# Reading a minibinder's interface with a pRiA4b Orf3-like protein

One leucine in a loop of the target offers a binder both a hydrophobic side chain to pack against and a backbone to hydrogen-bond with. It belongs to the plasmid pRiA4b Orf3-like domain-containing protein from Mucilaginibacter, paired here with a 64-residue minibinder. All structures and outcomes below are computed, not measured.

Target sequence: MKTFQFKITLVYTDKPVVWRRVLVPDEITFADLHEVIQEAFGWEHSHLYQFSEKGWGSKPCYQSLDEYDGDGADIKDSNDTLINEVLQRARQKYTYIYDFGDDWKHEILLEKILDKPVLIPLCTDGEGACPPEDCGGVPGYYNMVDVVNNSENEEHEDTREWMGIADGEKWDVSAFDLEAANARCTALASDE

Starting binder: QILPEDREAILEKERNRAIAAGMSEDETNEIISGLRRALERGELEDETDAFVFVDQAMWLVRQR

Folding the sequences together gives this model.
Amino acid sequence: MKTFQFKITLVYTDKPVVWRRVLVPDEITFADLHEVIQEAFGWEHSHLYQFSEKGWGSKPCYQSLDEYDGDGADIKDSNDTLINEVLQRARQKYTYIYDFGDDWKHEILLEKILDKPVLIPLCTDGEGACPPEDCGGVPGYYNMVDVVNNSENEEHEDTREWMGIADGEKWDVSAFDLEAANARCTALASDE
Amino acid sequence: QILPEDREAILEKERNRAIAAGMSEDETNEIISGLRRALERGELEDETDAFVFVDQAMWLVRQR
Repeated sequence: MKTFQFKITLVYTDKPVVWRRVLVPDEITFADLHEVIQEAFGWEHSHLYQFSEKGWGSKPCYQSLDEYDGDGADIKDSNDTLINEVLQRARQKYTYIYDFGDDWKHEILLEKILDKPVLIPLCTDGEGACPPEDCGGVPGYYNMVDVVNNSENEEHEDTREWMGIADGEKWDVSAFDLEAANARCTALASDE
Repeated sequence: QILPEDREAILEKERNRAIAAGMSEDETNEIISGLRRALERGELEDETDAFVFVDQAMWLVRQR
């Protein structure tokens, strides 16, 4: 058993680029990796996802087959495929898409394969706030950030309420709490 | 590379993390004693390794 170190980047974000670094056992499934990514970013497990080499149209594609509603010879069950069967060398890239409507595309970079195993998934670094669910992808997110930061915008109050921004607070695109992200990742290993 | 002069700062930082995560005084002392030994043996290459060591130790304590 080895450790995979991934850098996972939410594509099209900048100032800051939104990304996380995670450590996982190499003998986990793609479904397990999906859960780690969800917790590292703070996504809410509310939408379909897929893994593939290059994103939309790329084959094979790993999805949860319990919720798959199409046909395709190259659709594989994310619950049945170990990530080390597909990702086998440092610097290999893969793609994770969460929410097929909002198209939250993530680049997965296998930064390192470490001989020392980890017992639990961890988030060890990151940058940038995770966008709110259902805000219309990266373009929708940045539009909402512009609106909530401009009190003269006619949508200002409604958008702040929708985003859950308390009076007197602002949306900080750079906000990242490593301890909270890591606690969510390590909790995936816990049985209570 | 973790230098000898940096060890005590890492130990204090990780001690504070363990306390904040709800480890008891005895559990924290046990975890930090293990971290000190790993640092002294050169088993940890950077602060990320110390971070990982402590989180895994805390998880193991919770499994008891």

That leucine, target L119, faces the binder's third helix. Mutations are always in the binder, and each design is compared with the parent, the best design so far.

## R17K/E43I

Problem: R17 in helix 1 forms a salt bridge with target E179, and the backbone of loop residue E43 hydrogen-bonds to target K116. What do lysine and isoleucine do here?

Solution: Predicted affinity falls, so the parent stays. Both links disappear, as does binder V52's packing against target L122. Lysine keeps the charge but may lack arginine's reach.

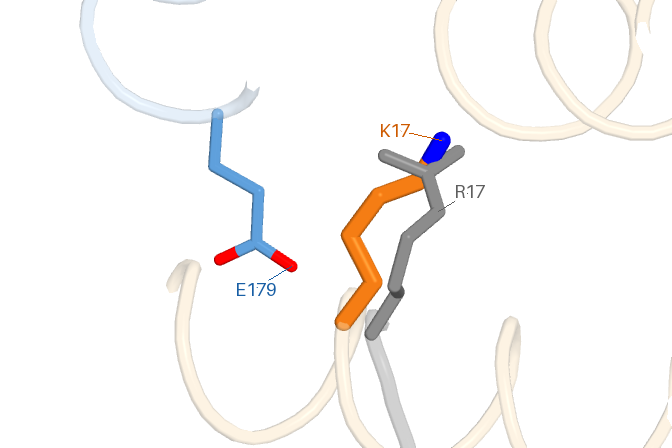
R17K beside target E179, with the old side chain gray, the new one orange and target residues blue. These views use one predicted model apiece and draw its polar contacts as dashes; the description keeps to bonds found in a majority of the models.

## T48L/Q56F

Problem: In helix 3, T48 touches target T124, while Q56 lies against target V118, L119 and I120 and hydrogen-bonds to L119's backbone. What if both become hydrophobic?

Solution: The modelled interaction gets much weaker, and the binder cannot be placed reliably. Phenylalanine's side chain cannot make glutamine's hydrogen bond, though either mutation could be responsible.

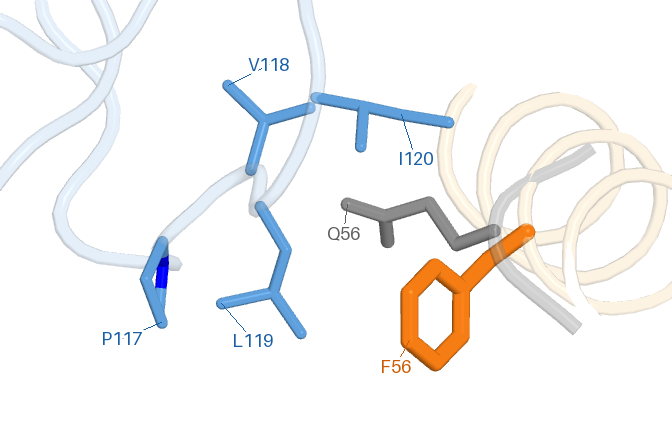
Q56F with target P117, V118, L119 and I120.

## E43D/F51M

Problem: E43 bonds to target K116, and F51 in helix 3 rests on target T124 and N182. How do a shorter acid and a flexible methionine compare?

Solution: Predicted affinity is about unchanged, and the parent stays. D43 only grazes K116, and M51 keeps just T124. Binder Q56 stops packing on target L119 while D55 gains target T186, perhaps offsetting the losses.

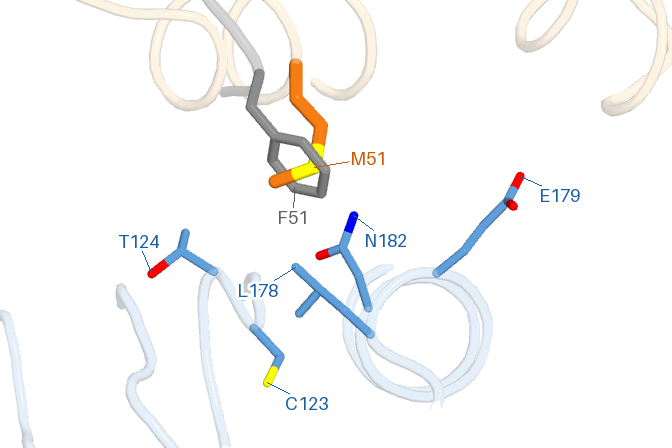
F51M among target C123, T124, L178, E179 and N182.

## E43A/D55L

Problem: D55 in helix 3 touches target L122 and hydrogen-bonds to N182. What happens when it becomes leucine and E43, the partner of target K116, becomes alanine?

Solution: The design is about level by the score and is not kept. Both hydrogen bonds go, but L55 packs against L122 and N182. Binder F51 trades target N182 for L178, Q56 trades target I120 for L122, and V52 reaches target L23. New packing may balance the lost bonds.

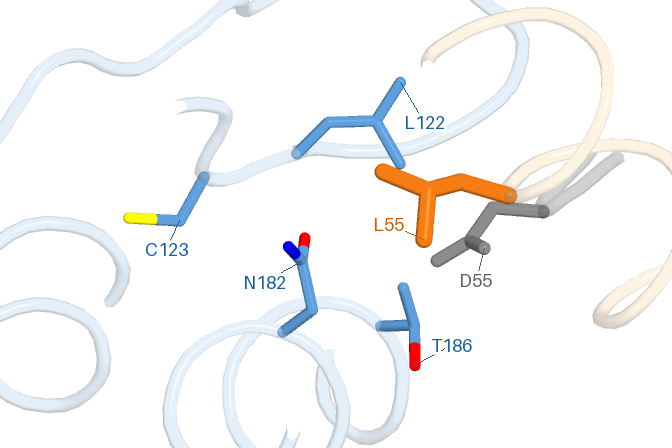
D55L with target L122, C123, N182 and T186.

## Q56Y/L60V

Problem: Q56 and L60, a helical turn apart, both touch target L119. How does the loop take a larger tyrosine and a smaller valine?

Solution: The pair is computed to be strongly unfavorable, with no dependable binding arrangement. The ring may crowd the loop, and valine may fall short of L119.

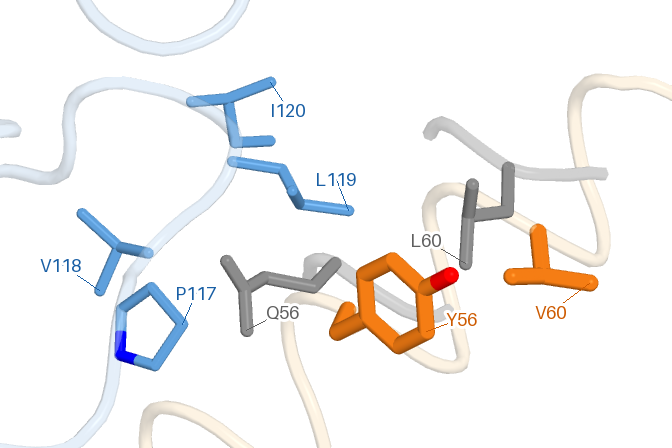
Q56Y/L60V facing target P117 through I120.

## L44E/V52M

Problem: Loop residue L44 brushes target K116, and V52 in helix 3 sits on target L122. What comes of adding a charge and a longer side chain?

Solution: Predicted affinity is far lower, and the binder's position becomes uncertain. Methionine may overfill the space at L122, or losing L44 may loosen the binder's own fold.

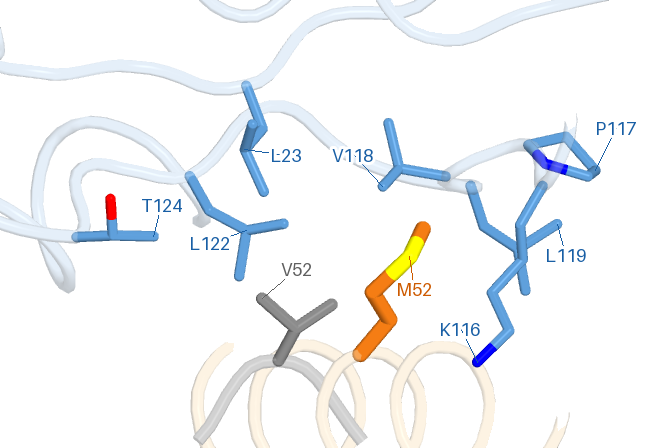
V52M overlaid on the parent's pose, near target residues including L23, L122 and T124.

## E43D/Q56F

Problem: E43 bonds to target K116, and Q56 to target L119. What happens when their earlier aspartate and phenylalanine replacements are combined?

Solution: This design is far inferior by the score and yields no trustworthy complex. Since E43D is tolerated alongside F51M, suspicion falls on Q56F.

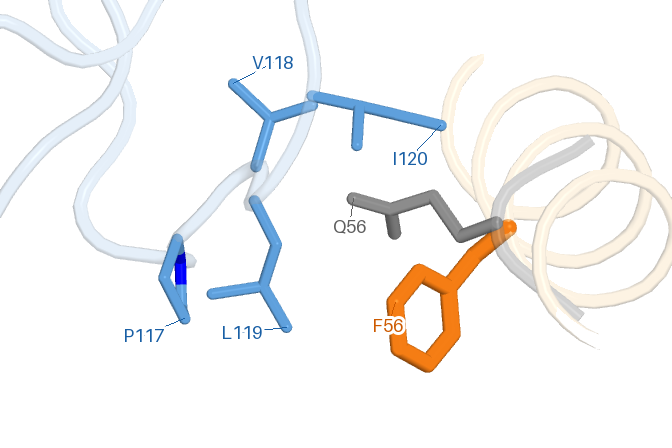
Q56F beside target P117 through I120.

## Q56I/W59Y

Problem: Q56 lies along target V118 through I120, and W59 in helix 3 covers target L119, I120 and A189. How do isoleucine and a smaller ring fare?

Solution: Predicted affinity falls steeply, leaving no reliable contacts to read. Losing glutamine's amide and tryptophan's broad face could each contribute.

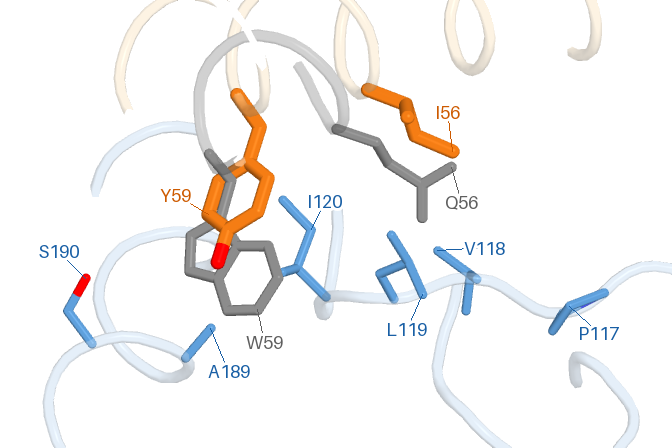
Q56I/W59Y with target P117 through I120, A189 and S190.

## D55M/Q56K

Problem: D55 hydrogen-bonds to target N182, and Q56 to target L119. What do methionine and lysine bring?

Solution: The modelled interaction gets far weaker, with no settled placement. Position 55 has already accepted hydrophobic leucine, so lysine's charge beside a nonpolar loop seems the likelier cause.

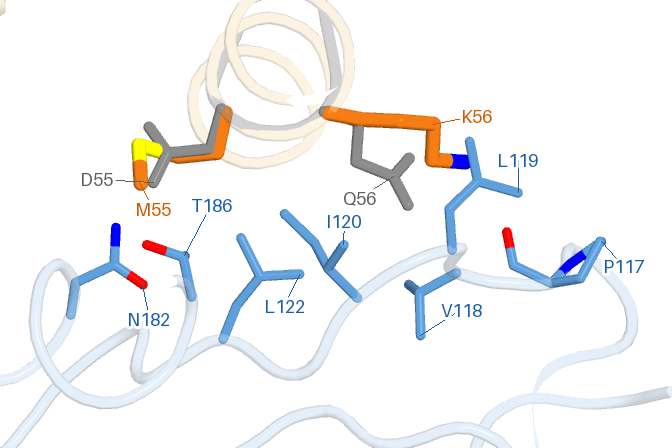
D55M/Q56K overlaid on the parent's pose, with target P117 through I120, L122, N182 and T186.

## Q56M/L60H

Problem: Q56 and L60 share target L119. What if one becomes methionine, of similar size, and the other the more polar histidine?

Solution: Predicted affinity is much lower, and the binding geometry is unresolved. Matching glutamine's size may be insufficient without its hydrogen bond, although histidine could also cost packing.

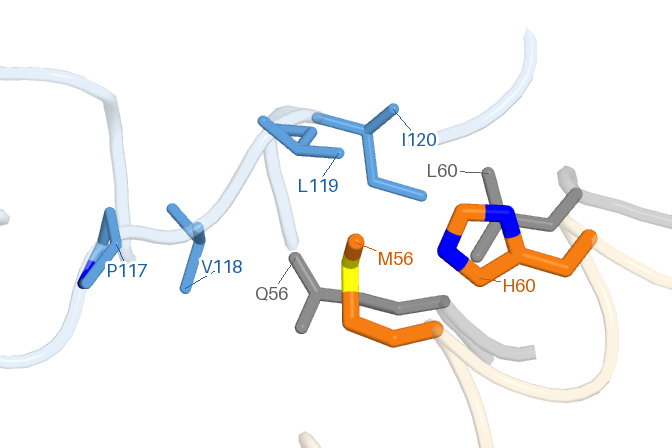
Q56M/L60H near target P117 through I120.

## R7I/D55T

Problem: R7 in helix 1 has no lasting target contact, while D55 meets target L122 and N182. What follows from isoleucine and threonine?

Solution: Predicted affinity rises sharply, and this design becomes the parent. I7 stays off the target, and T55 keeps both the L122 packing and the N182 hydrogen bond. Binder F51 gains target L178, while E43's bond to target K116 and W59's contact with target L119 lapse. Threonine may preserve the bond without the cost of burying a charge, but R7I could share the credit.

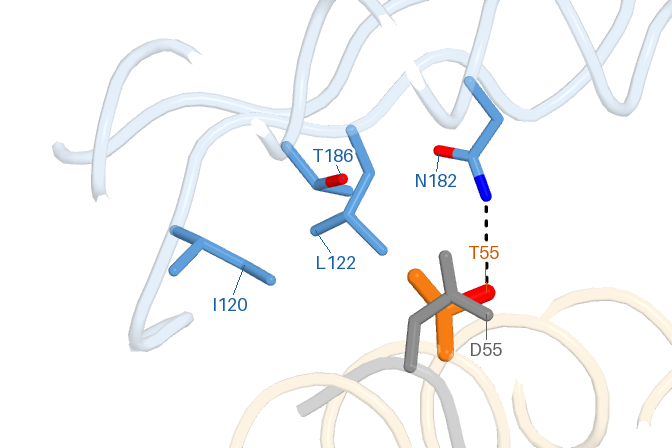
D55T with target I120, L122, N182 and T186.

## F51L/L60P

Problem: F51 now spans target T124, L178 and N182, and L60 touches target L119. How do leucine and proline perform?

Solution: They are computed to be highly unfavorable. L51 retains only T124 and P60 leaves the target, although binder W59 and Q63 gain hydrogen bonds to the target's T186 backbone and S190, respectively. Lost packing and proline's strain on the helix probably outweigh those gains.

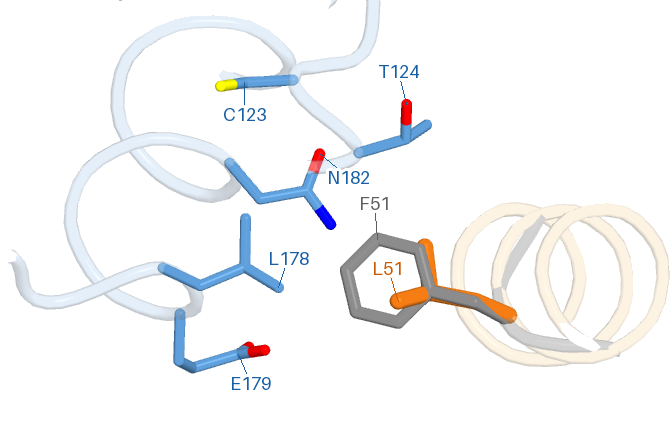
F51L among target C123, T124, L178, E179 and N182.

## E14Q/G34E

Problem: Neither E14 in helix 1 nor G34 in helix 2 steadily touches the target. What effect do glutamine and glutamate have?

Solution: The modelled interaction gets stronger, and both mutations join R7I/D55T in the parent. Neither new residue engages the target, so contacts do not explain this. Replacing glycine might steady helix 2.

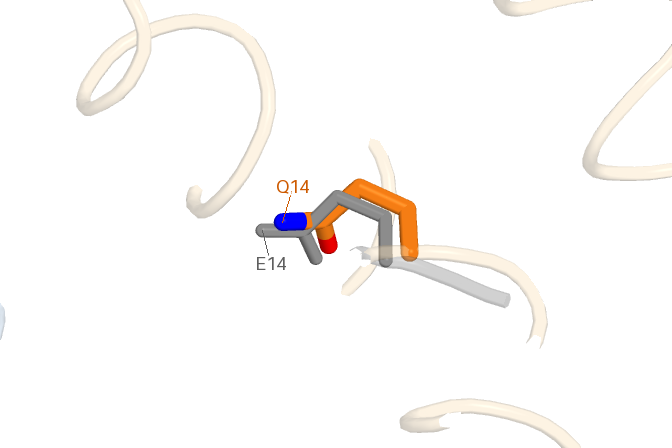
E14Q, with no target residue near enough to draw.

## F51W/T55E

Problem: F51 rests on target T124, L178 and N182, and T55 on target L122 and N182. What about a larger ring and a longer, acidic side chain?

Solution: Predicted affinity falls a long way. E55 keeps threonine's contacts, but W51 misses L178, binder R17 loses target E179, and T48 leaves target T124. Added bulk or charge may shift the binder.

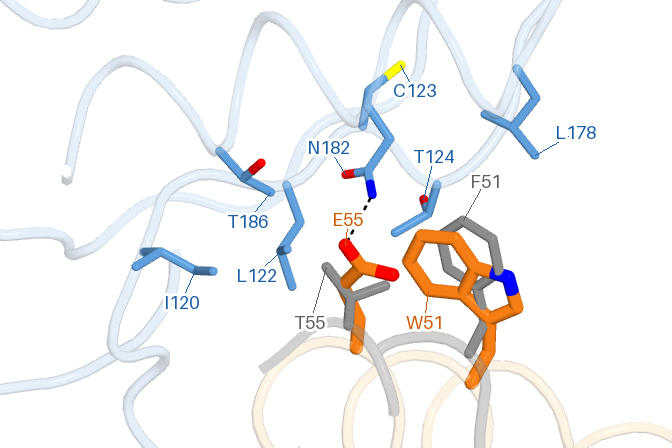
F51W/T55E near target residues including L122, T124, L178 and N182.

## Q56M/L60V

Problem: Q56 still lies against target V118 through I120, and L60 against target L119. How does this parent respond to methionine and valine?

Solution: The result is far inferior by the score. M56 touches only V118 and makes no hydrogen bond, V60 loses contact, and binder V52 moves from target L122 to L23. Helix 3 appears to slip off the loop.

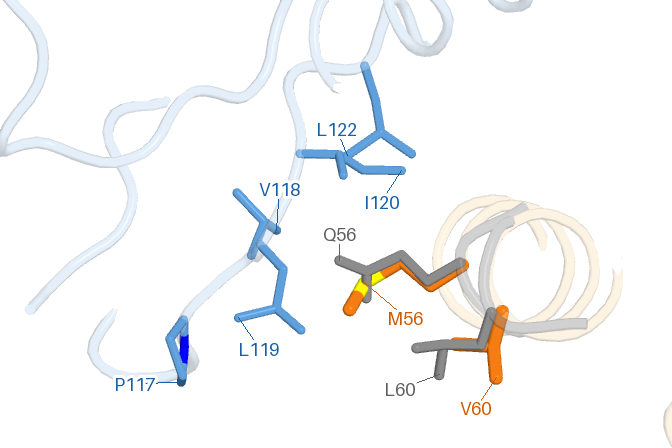
Q56M/L60V with target P117 through I120 and L122.

## R17M/E43L

Problem: R17 packs against target E179 and forms a salt bridge with it, while E43 skims target K116. What if both turn nonpolar?

Solution: Predicted affinity is lower, and the parent stays. M17 still touches E179, and L43 has no stable contact. As with lysine earlier, the missing salt bridge is a plausible cause, though E43 changes in both designs.

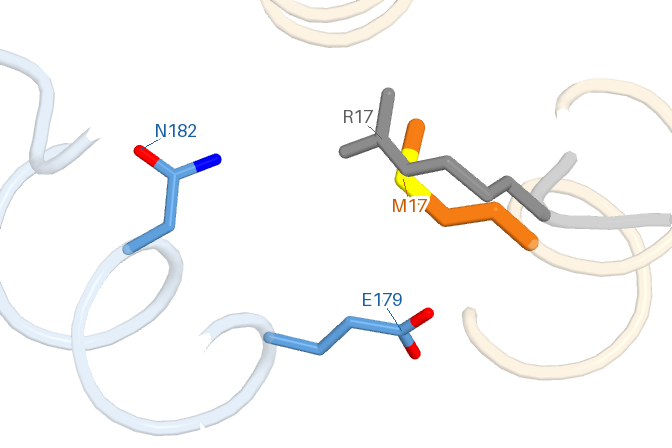
R17M beside target E179 and N182.

## What this target wants

The best design is R7I/E14Q/G34E/D55T, with a confidently modelled interface and far higher predicted affinity than the start.

Final binder: QILPEDIEAILEKQRNRAIAAGMSEDETNEIISELRRALERGELEDETDAFVFVTQAMWLVRQR

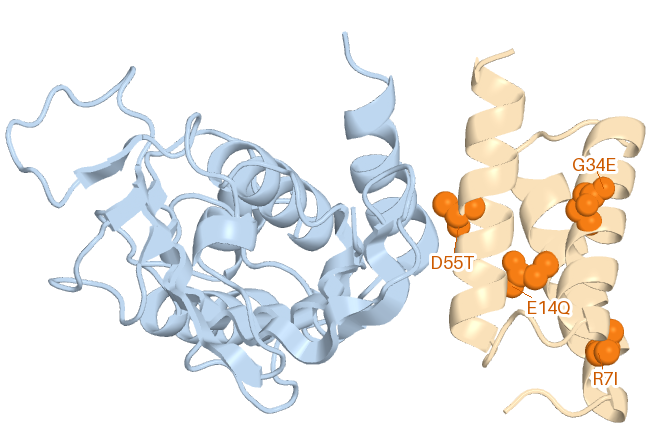
The final complex, with the target pale blue, the binder pale orange and the mutated side chains as orange spheres.

The predictions favor an interface carried by helix 3. Binder Q56 appears central, packing along the target loop and bonding to L119's backbone. Every design replacing it fares far worse, though each carries a second mutation. At binder position 55, the favored design has small, neutral threonine, which touches target L122 and bonds to N182.

Around these, the predictions favor keeping compact T48 and V52 on target T124 and L122, aromatic F51 across target T124, L178 and N182, and hydrophobic L60 on target L119. The broad ring of W59 covers target I120 and A189 and bonds to S190, while R17 supplies the salt bridge to target E179.

They argue against giving up Q56's amide or R17's salt bridge, enlarging positions 51 and 55 together, or putting proline in helix 3. Positions away from the interface also deserve attention, since mutations there can raise predicted affinity without touching the target.